# Mutations in an antibody Fv modelled against sulfiredoxin

The target was sulfiredoxin from *Schizosaccharomyces pombe*.

Target sequence: MTSIHTGSNNNIVELDMSELIRPIPPVLDMNKVNSMMETMTGKTPPASCGLTSEDLEAGELPPVDVLTFKKSGKPYYFAFGGCHRLRAHDEAGRKKVRCKLVNCSPNTLRLYLGASANKFLDSD

Starting Fv, with its heavy (HC) and light (LC) chains each numbered sequentially: VH: EVQLVQSGAEVKKPGSSVKVSCKASGYTSIFYIIHWVRQAPGQGLEWIGEIDPLYGSTKYNQKFKDRATLTVDKSTSTAYMELSSLRSEDTAVYYCARSKGTFYKTPLEVWGQGTLVTVSS VL: DIQMTQSPSSVSASVGDRVTITCKASQSIFHFLAWYQQKPGKSPKLLIYKTDIRASGVPSRFSDSGSGTDFTLTISSLQPEDFATYFCQQFRGKPWTFGGGTKVEIK

Computed backbone of the complex, before any changes:
Amino acid sequence: MTSIHTGSNNNIVELDMSELIRPIPPVLDMNKVNSMMETMTGKTPPASCGLTSEDLEAGELPPVDVLTFKKSGKPYYFAFGGCHRLRAHDEAGRKKVRCKLVNCSPNTLRLYLGASANKFLDSD
Amino acid sequence: EVQLVQSGAEVKKPGSSVKVSCKASGYTSIFYIIHWVRQAPGQGLEWIGEIDPLYGSTKYNQKFKDRATLTVDKSTSTAYMELSSLRSEDTAVYYCARSKGTFYKTPLEVWGQGTLVTVSS
Amino acid sequence: DIQMTQSPSSVSASVGDRVTITCKASQSIFHFLAWYQQKPGKSPKLLIYKTDIRASGVPSRFSDSGSGTDFTLTISSLQPEDFATYFCQQFRGKPWTFGGGTKVEIK
């Protein structure tokens, strides 16, 4: 499908992971995290080694689904899934991650964040 | 201006409890994790635990799990640390501090001014 | 718990000297290490974390290196305002744990 839509990745961007707010507490399987790091780096992560972004040369993991919401002209990003991929990026020393952006409404934010969304939506 | 402002110093007797407040201002508190760290006189820093104001979830250093309680009042953007069954070795400066509430792990980027708790008979 | 062993416990140096502080973790913490500066009567202040992320306003004379278990903070040219105690901290696993500190004294 991607060959017909070579420009069709207009909803896929690379974002700083420090901007991705976590709406769901992770339950992590570290075997999955390590496997994803191996895919990203082509190497098994060593127990004593911290990886940098320069150590990442191999394949890409699928983009993470991210809700985006603009408030007062500033975009906010909420990662409602992909916790293993995000942890693997962080463990591998990556600072950025490929994201598939989905615009969301205030009502959608209330669905995912519950009452906590009201304070964010009501503040400037 | 990003600030964490803590309640004032306290003098307590052994066996009592203390509740330290930490008021957040200048940022949207649900995007950050609030941590509590203490420093006894002449000693290093010791992590007590954390609270995620978005979910209300907590994680404690096992050393404190039976005595420490972390809470948050979202309406006032104020976090609280209560430590019960106080002993003389609990005499310390207690800090609140924050990390980002993101999957990109960050350390303690902003610190409160500290609250001295003195436990003496 | 992950133990952080920091050395030296103190160092005396002159303005302009290169100061090196080391921190060793009891198990791999990958790159999840932070360095703090603390002056008497004040809160700790974040300097650098994850090897190369400098906190806002931290001078370029501060650098760190290492991964896994062995980490180093370097002050390339010591200044009078750098008199302080320095702590390392791992944030890979809970509980988060700190090194014992290094007091840097200006000769």
């Amino acid at each position: 499908m991607t060959s017909i839509h070579t420009g069709s990745n207009n909803n896929i961007v690379e974002l700083d992971m420090s901007e991705l707010i976590r709406p769901i507490p992770p339950v992590l399987d570290m075997n999955k995290v390590n496997s994803m790091m191996e895919t990203m780096t082509g190497k098994t992560p060593p127990a004593s080694c911290g990886l940098t972004s320069e150590d990442l040369e191999a394949g890409e993991l699928p983009p993470v689904d991210v809700l985006t919401f603009k408030k007062s002209g500033k975009p906010y990003y909420f990662a409602f899934g992909g916790c293993h991929r995000l942890r693997a990026h962080d463990e591998a020393g990556r600072k950025k991650v490929r994201c598939k952006l989905v615009n969301c409404s205030p009502n959608t934010l209330r669905l995912y964040l519950g009452a906590s969304a009201n304070k964010f939506l009501d503040s400037d | 201006e990003v600030q964490l402002v803590q309640s004032g110093a306290e003098v307590k007797k052994p066996g009592s409890s203390v509740k330290v407040s930490c008021k957040a201002s200048g940022y949207t508190s649900i995007f950050y994790i609030i941590h509590w760290v203490r420093q006894a006189p002449g000693q290093g820093l010791e992590w007590i635990g954390e609270i995620d104001p978005l979910y209300g979830s907590t994680k404690y250093n096992q050393k404190f799990k039976d005595r420490a309680t972390l809470t948050v009042d979202k309406s006032t953007s104020t976090a609280y640390m209560e430590l019960s069954s106080l002993r003389s070795e609990d005499t310390a400066v207690y800090y609140c501090a924050r990390s980002k509430g993101t999957f990109y792990k960050t350390p303690l980027e902003v610190w409160g001014q500290g609250t001295l708790v003195t436990v003496s008979s | 718990d992950i133990q952080m062993t920091q050395s030296p416990s103190s160092v005396s140096a002159s303005v302009g000297d290169r100061v090196t502080i080391t921190c060793k973790a009891s198990q791999s913490i990958f790159h999840f290490l932070a360095w703090y500066q603390q002056k008497p009567g004040k809160s700790p202040k974040l300097l650098i974390y994850k090897t190369d992320i400098r906190a806002s306003g931290v001078p370029s004379r501060f650098s760190d290196s290492g991964s896994g278990t062995d980490f180093t903070l370097t002050i390339s040219s010591l200044q009078p305002e750098d008199f302080a105690t320095y702590f390392c901290q791992q944030f890979r696993g809970k509980p988060w744990t700190f090194g014992g500190g290094t007091k840097v004294e200006i000769k």

Every structure and every effect described here came from computational prediction, and none was measured.

## HC T102G

HC T102G left predicted affinity about the same. In CDR-H3, the threonine had rested against target L20, whereas glycine only grazed target R22, P23 and P25. The Fv shifted, losing the salt bridge from HC D52 to target R22 but gaining contacts with target I24 and F120, which may have compensated. The starting design remained the parent.

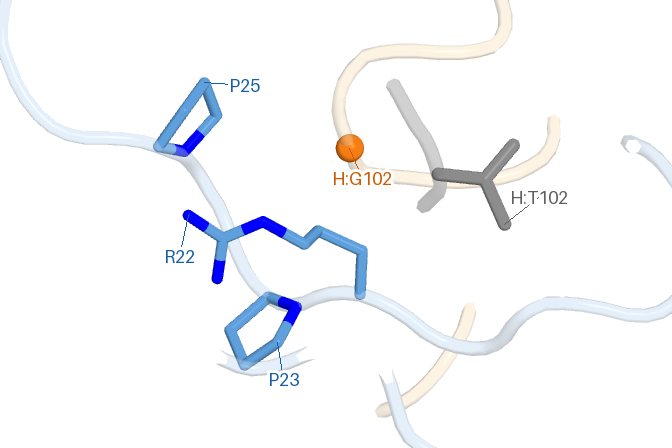
HC T102G near target R22, P23 and P25, with the old side chain in gray, the new residue in orange and the target in blue. Here and below, any dashes link polar atoms that lie close in one sampled model; the description keeps to bonds found in a majority of the models.

## HC F103A

Predicted binding was stronger with HC F103A, which became the parent. The CDR-H3 phenylalanine had touched target R22, P26, C83 and L86. Alanine instead nestled against target M17, L20 and L86, and its backbone hydrogen-bonded to those of M17 and L20. Neighbouring HC Y104 also gained a backbone bond to M17. Removing the ring probably let the loop approach closely enough for the main chains to pair.

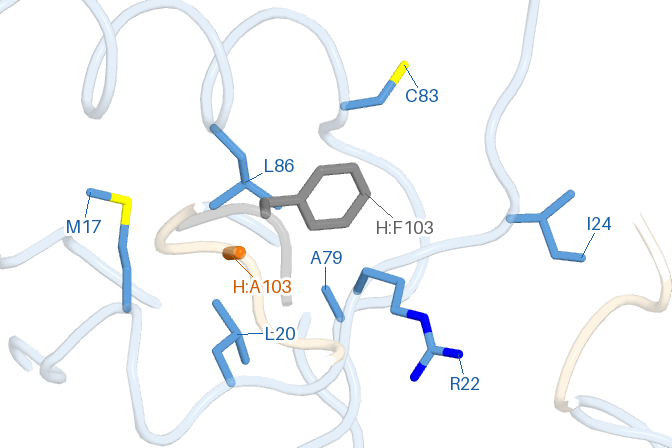
HC F103A among target M17, L20, R22, C83 and L86.

## HC K105R

HC K105R made little difference to predicted binding and was not kept. Like lysine, arginine at this CDR-H3 position bonded through its backbone to target D90, and it added salt bridges to target D90 and E91. Its positive charge still lay near target R87, however, and HC Y55 lost contacts elsewhere, so gains and costs may have cancelled.

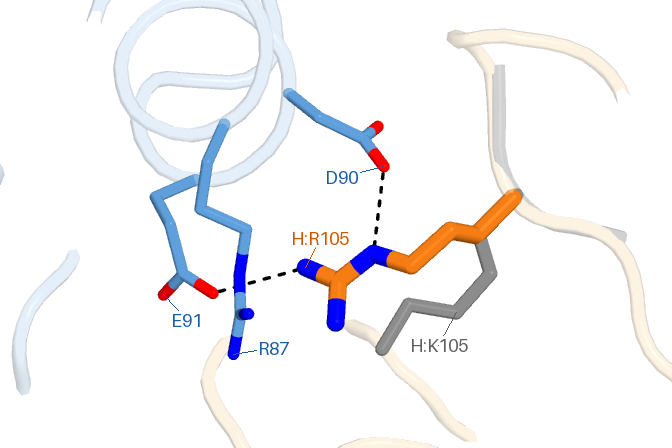
HC K105R beside target R87, D90 and E91.

## HC D52Q

Predicted affinity held steady with HC D52Q, and the parent was retained. The CDR-H2 aspartate had formed a salt bridge with target R22, while neutral glutamine merely brushed target P23. Either that charge pair contributed little, or new CDR-H1 contacts with target K71, Y76 and F78 made up for it.

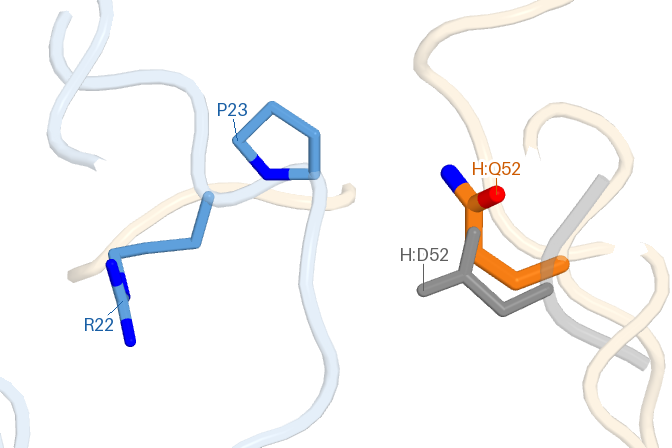
HC D52Q with target R22 and P23.

## HC Y55N

HC Y55N probably weakened predicted binding and was set aside. The CDR-H2 tyrosine had lain along target P23, I24 and P25, hydrogen-bonding to the backbone of target R22 and I24. Asparagine touched P25 and bonded to the P23 backbone. Rings often stack well on prolines, but CDR-H1 contacts also rearranged, so any loss could not be assigned to the missing ring alone.

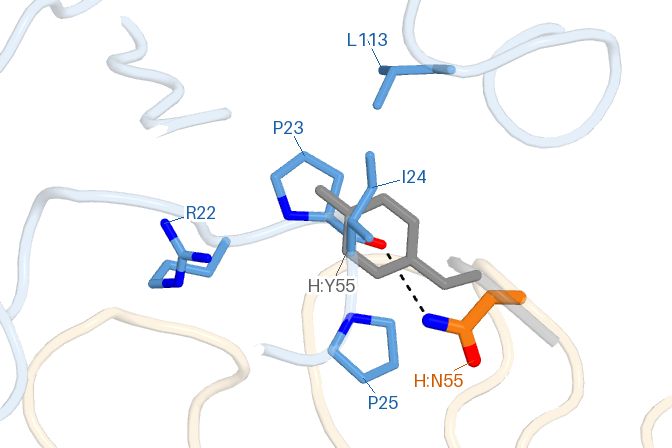
HC Y55N along target R22, P23, I24 and P25.

## HC K105Y

Predicted affinity probably fell with HC K105Y, so lysine stayed. Tyrosine removed the positive charge near target R87, kept the backbone bond to target D90 and leaned on target M37 and R87. The Fv also shifted, and HC I30 lost its contacts with target R22 and F120. Accommodating a rigid ring may have cost more than relieving the repulsion gained.

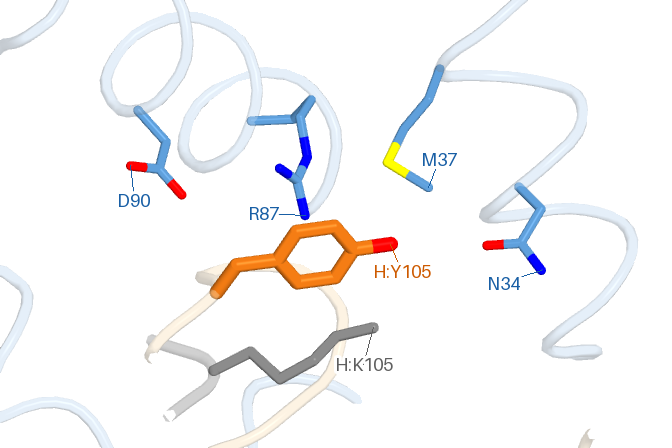
HC K105Y near target M37, R87 and D90.

## HC A103Y

HC A103Y was predicted to impair binding and was dropped. Tyrosine contacted target R22, P26, C83 and L86, just as phenylalanine had, and gave up alanine's backbone bonds to target M17 and L20. This supported the inference that an aromatic ring here held CDR-H3 away from the target's main chain.

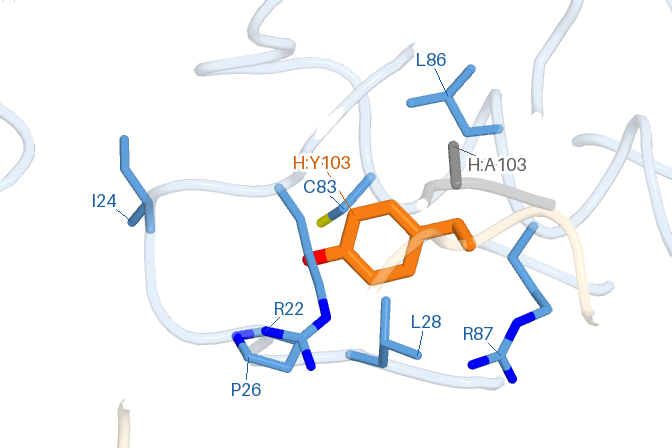
HC A103Y among target R22, P26, C83 and L86.

## LC F32R

Predicted binding was far weaker with LC F32R, and the parent stood. The CDR-L1 phenylalanine had lain against target D90 and E91. Arginine formed salt bridges with both but also pressed against positively charged target R87, while HC I30 and HC D52 lost their bonds to target R22. Direct contact between the arginines, or the disturbance to the HC, may have outweighed the new charge pairs.

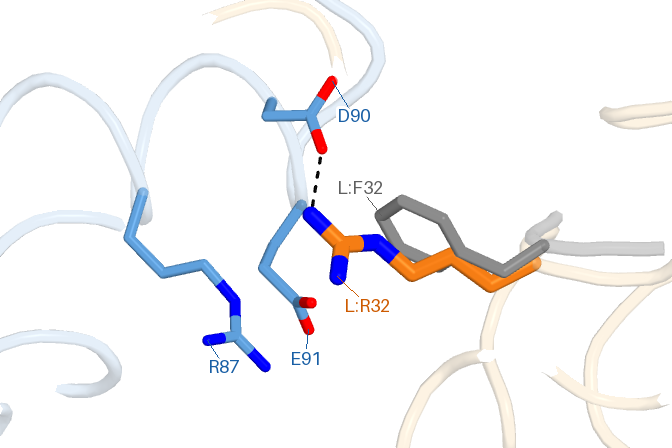
LC F32R beside target R87, D90 and E91.

## HC G101M

HC G101M raised predicted affinity and joined HC F103A in the parent. This CDR-H3 position kept its main-chain pairing with target R22, though it lost a further hydrogen bond to that residue, and the new side chain settled against target P23. HC F31 also gained contacts with target F78 and L113. The added nonpolar packing plausibly explained the gain, which came despite loss of the HC D52 salt bridge.

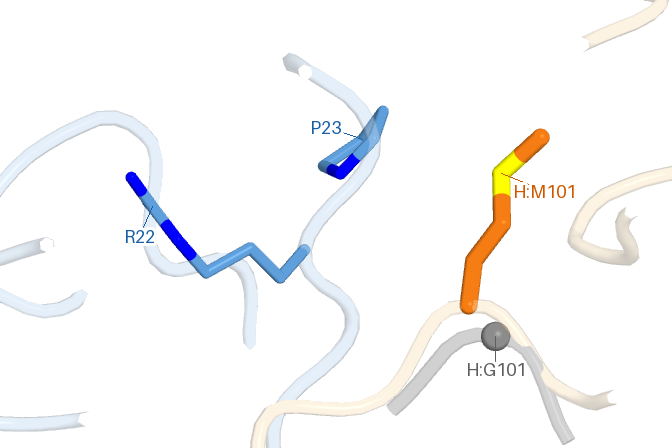
HC G101M with target R22 and P23.

## HC K105S

HC K105S was predicted to improve binding and was carried forward. Serine preserved the backbone bond to target D90, added a side-chain hydrogen bond to it and removed the positive charge beside target R87. No other contacts changed. Set against arginine and tyrosine, the result suggested that this patch of mixed charges suited a small, neutral hydrogen-bond donor.

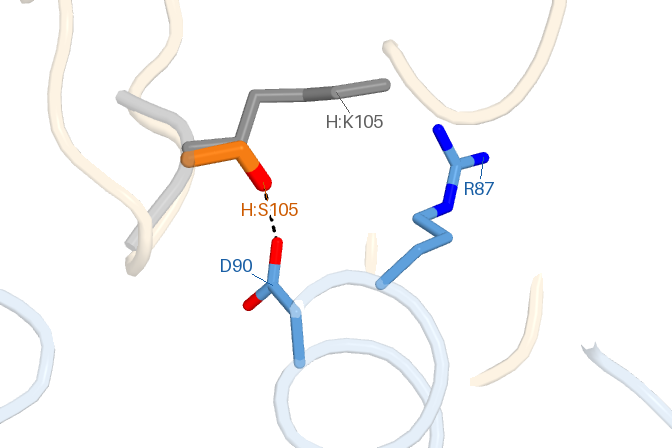
HC K105S next to target R87 and D90.

## HC Y104A

Predicted affinity rose slightly with HC Y104A, and this mutant became the parent. Alanine lost the tyrosine's contact with target K95 but still touched target M17 and S18 and kept the backbone bond to M17. The useful part of this CDR-H3 residue seemed to lie close to its main chain, although the contacts did not explain why trimming it helped.

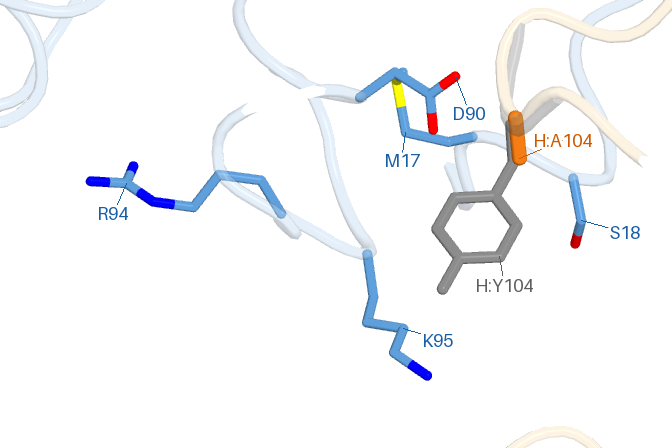
HC Y104A near target M17, S18 and K95.

## HC A103L

With HC A103L, predicted affinity fell sharply, and alanine was retained. Leucine still touched target M17, L20 and L86 and reached target R22 and A79 as well. It kept the backbone bond to L20 but lost the one to M17. Even in these largely hydrophobic surroundings, extra bulk apparently pried the main chains apart.

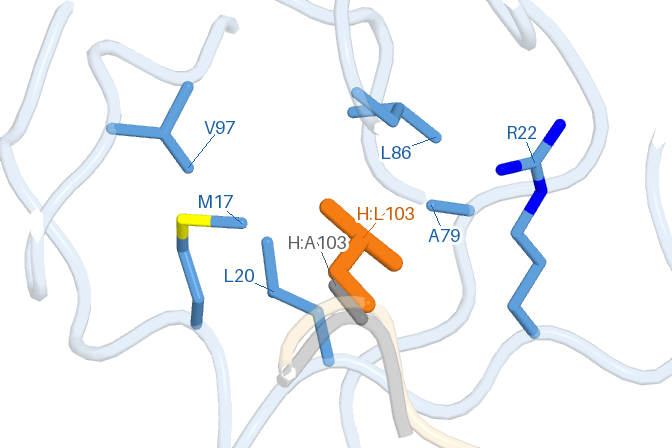
HC A103L among target M17, L20, R22, A79 and L86.

## HC A103R

HC A103R made predicted binding far weaker and was discarded. Arginine touched the same residues as leucine and added a hydrogen bond to the backbone of target A79, yet the backbone bond to target M17 was again missing. Confining a charge here may have been costly, but size was the simpler explanation for both mutants.

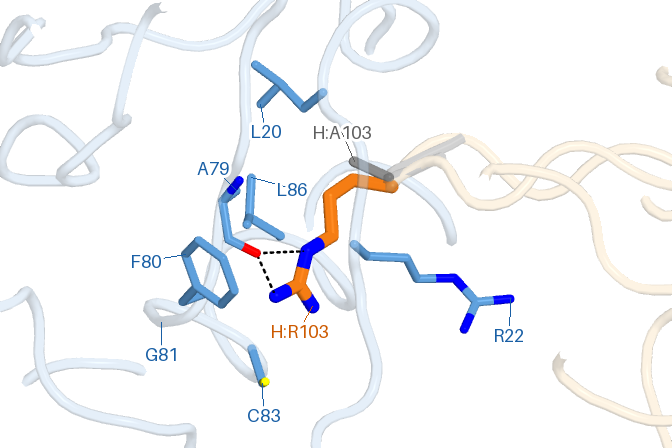
HC A103R among target L20, R22, A79 and L86.

## HC T102Q

Predicted binding was essentially unchanged by HC T102Q, which was not adopted. Threonine in this parent touched target S18 and L20, and glutamine kept only S18. Together with the glycine mutant, this suggested that the side chain at HC 102 mattered much less than its neighbour at HC 103.

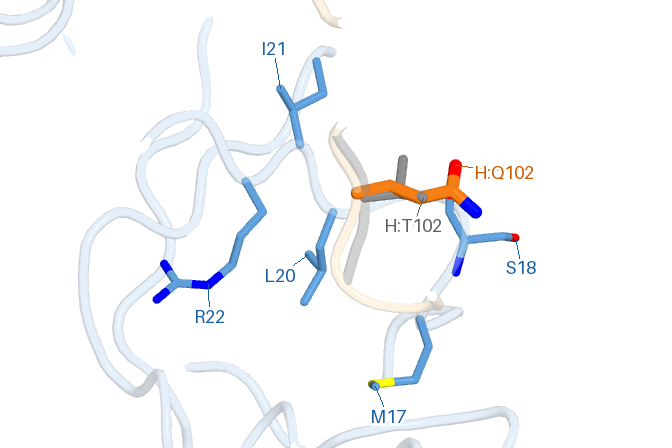
HC T102Q near target S18, L20 and R22.

## LC H31V

LC H31V had no clear effect on predicted affinity, so histidine stayed. The CDR-L1 histidine had hydrogen-bonded to the backbone of target D90 and E91, whereas valine scarcely reached D90. Such bonds may have offered little net benefit, since water can satisfy the same groups on a protein's surface.

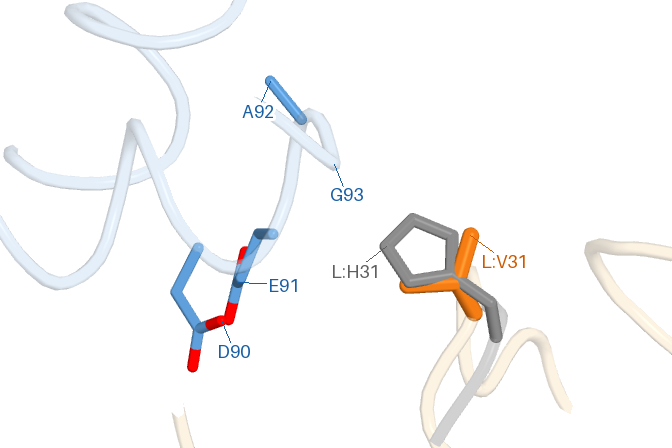
LC H31V beside target D90, E91, A92 and G93.

## LC F30N

Predicted affinity stayed level with LC F30N, and the parent was unchanged. This CDR-L1 mutation exchanged nonpolar contact with target M37 for hydrogen bonds to the side chain and backbone of target E91. CDR-H1 contacts rearranged too, and the overall trade appeared to be about even.

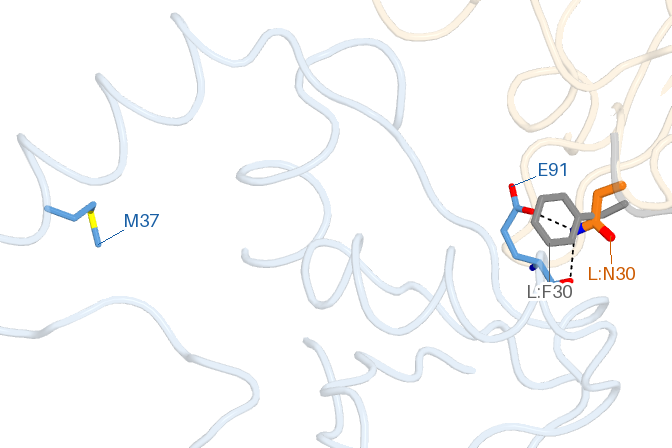
LC F30N with target M37 and E91.

## HC Y55D

HC Y55D left predicted binding much as it was and was not kept. In this parent, tyrosine lay against target P23 and I24 and bonded to the backbone of target Y112, while aspartate only skimmed target P25. New contacts from HC L54 to target S116 may have compensated. The asparagine mutant had come from an earlier parent, so the ring's value possibly depended on its surroundings.

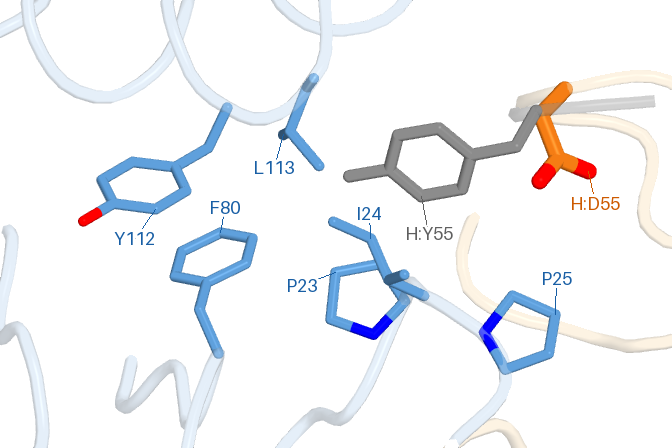
HC Y55D near target P23, I24, P25 and Y112.

## LC F32K

LC F32K was predicted neither to improve nor to impair binding, and phenylalanine remained. Lysine preserved the ring's packing against target D90 and E91 and formed salt bridges with both, perhaps offset by its nearness to target R87. Unlike arginine, it did not press directly on R87. That could explain the milder outcome, although the two mutants also had different parents.

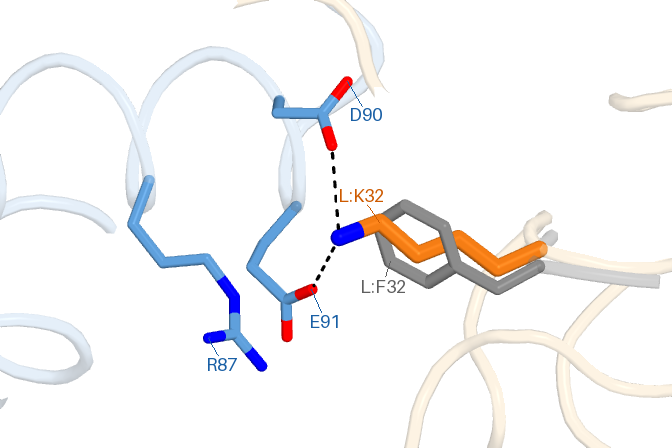
LC F32K beside target R87, D90 and E91.

## HC F31L

Predicted affinity fell with HC F31L, which was set aside. The CDR-H1 phenylalanine had spanned a hydrophobic patch formed by target I21, F78, L113 and F120. Leucine reached only I21 and F120. Being nonpolar was apparently not enough, and the patch seemed to favor the breadth of an aromatic ring.

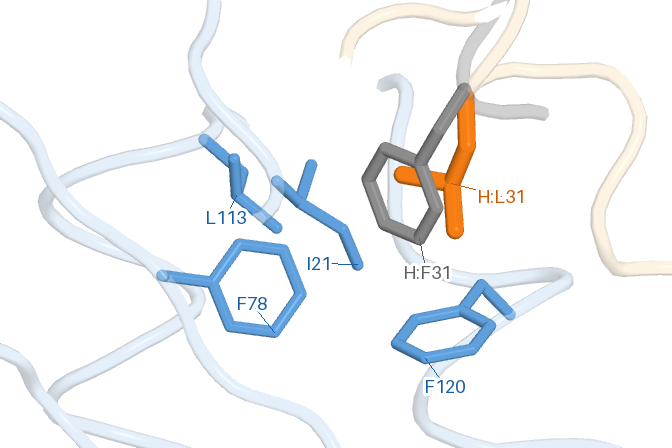
HC F31L among target I21, F78, L113 and F120.

## HC G101M+F103A+Y104A+K105S

The best design carried HC G101M+F103A+Y104A+K105S, all in CDR-H3, with the LC unchanged. Its predicted binding was far stronger than that of the starting Fv, and its interface was modelled with confidence.

Final sequence: VH: EVQLVQSGAEVKKPGSSVKVSCKASGYTSIFYIIHWVRQAPGQGLEWIGEIDPLYGSTKYNQKFKDRATLTVDKSTSTAYMELSSLRSEDTAVYYCARSKMTAASTPLEVWGQGTLVTVSS VL: DIQMTQSPSSVSASVGDRVTITCKASQSIFHFLAWYQQKPGKSPKLLIYKTDIRASGVPSRFSDSGSGTDFTLTISSLQPEDFATYFCQQFRGKPWTFGGGTKVEIK

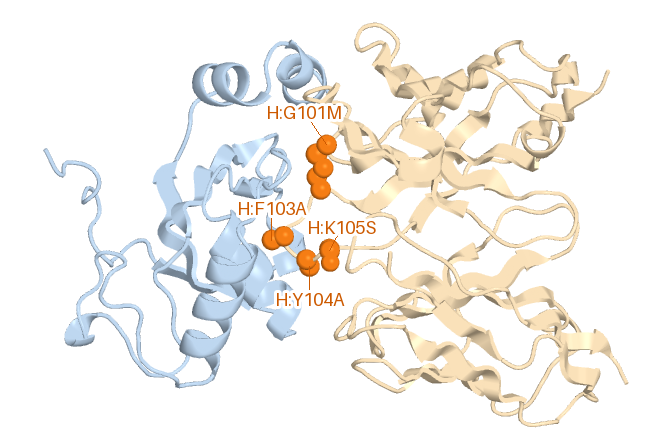
The final complex, with the target in pale blue, the Fv in pale orange and the mutated side chains as orange spheres.

## What sulfiredoxin asked of a binder

The predictions favored a CDR-H3 that paired its backbone with target M17, L20 and R22. That pairing was best served by alanine at HC 103, where every larger residue tried was worse. They also favored methionine at HC 101 against target P23, a small neutral donor at HC 105 for target D90 and, slightly, alanine at HC 104. Outside that loop, they preferred an aromatic ring at HC 31 over target I21, F78, L113 and F120, and accepted phenylalanine or lysine at LC 32 against target D90 and E91.

HC 52, HC 102, LC 30 and LC 31 tolerated the mutations tried, while HC 55 gave mixed results. The predictions argued against bulk at HC 103, arginine at LC 32 and probably tyrosine at HC 105. Adding salt bridges to target D90 and E91 never raised predicted affinity, possibly because target R87 lay so close, so the modelled site rewarded a close fit more than added charge.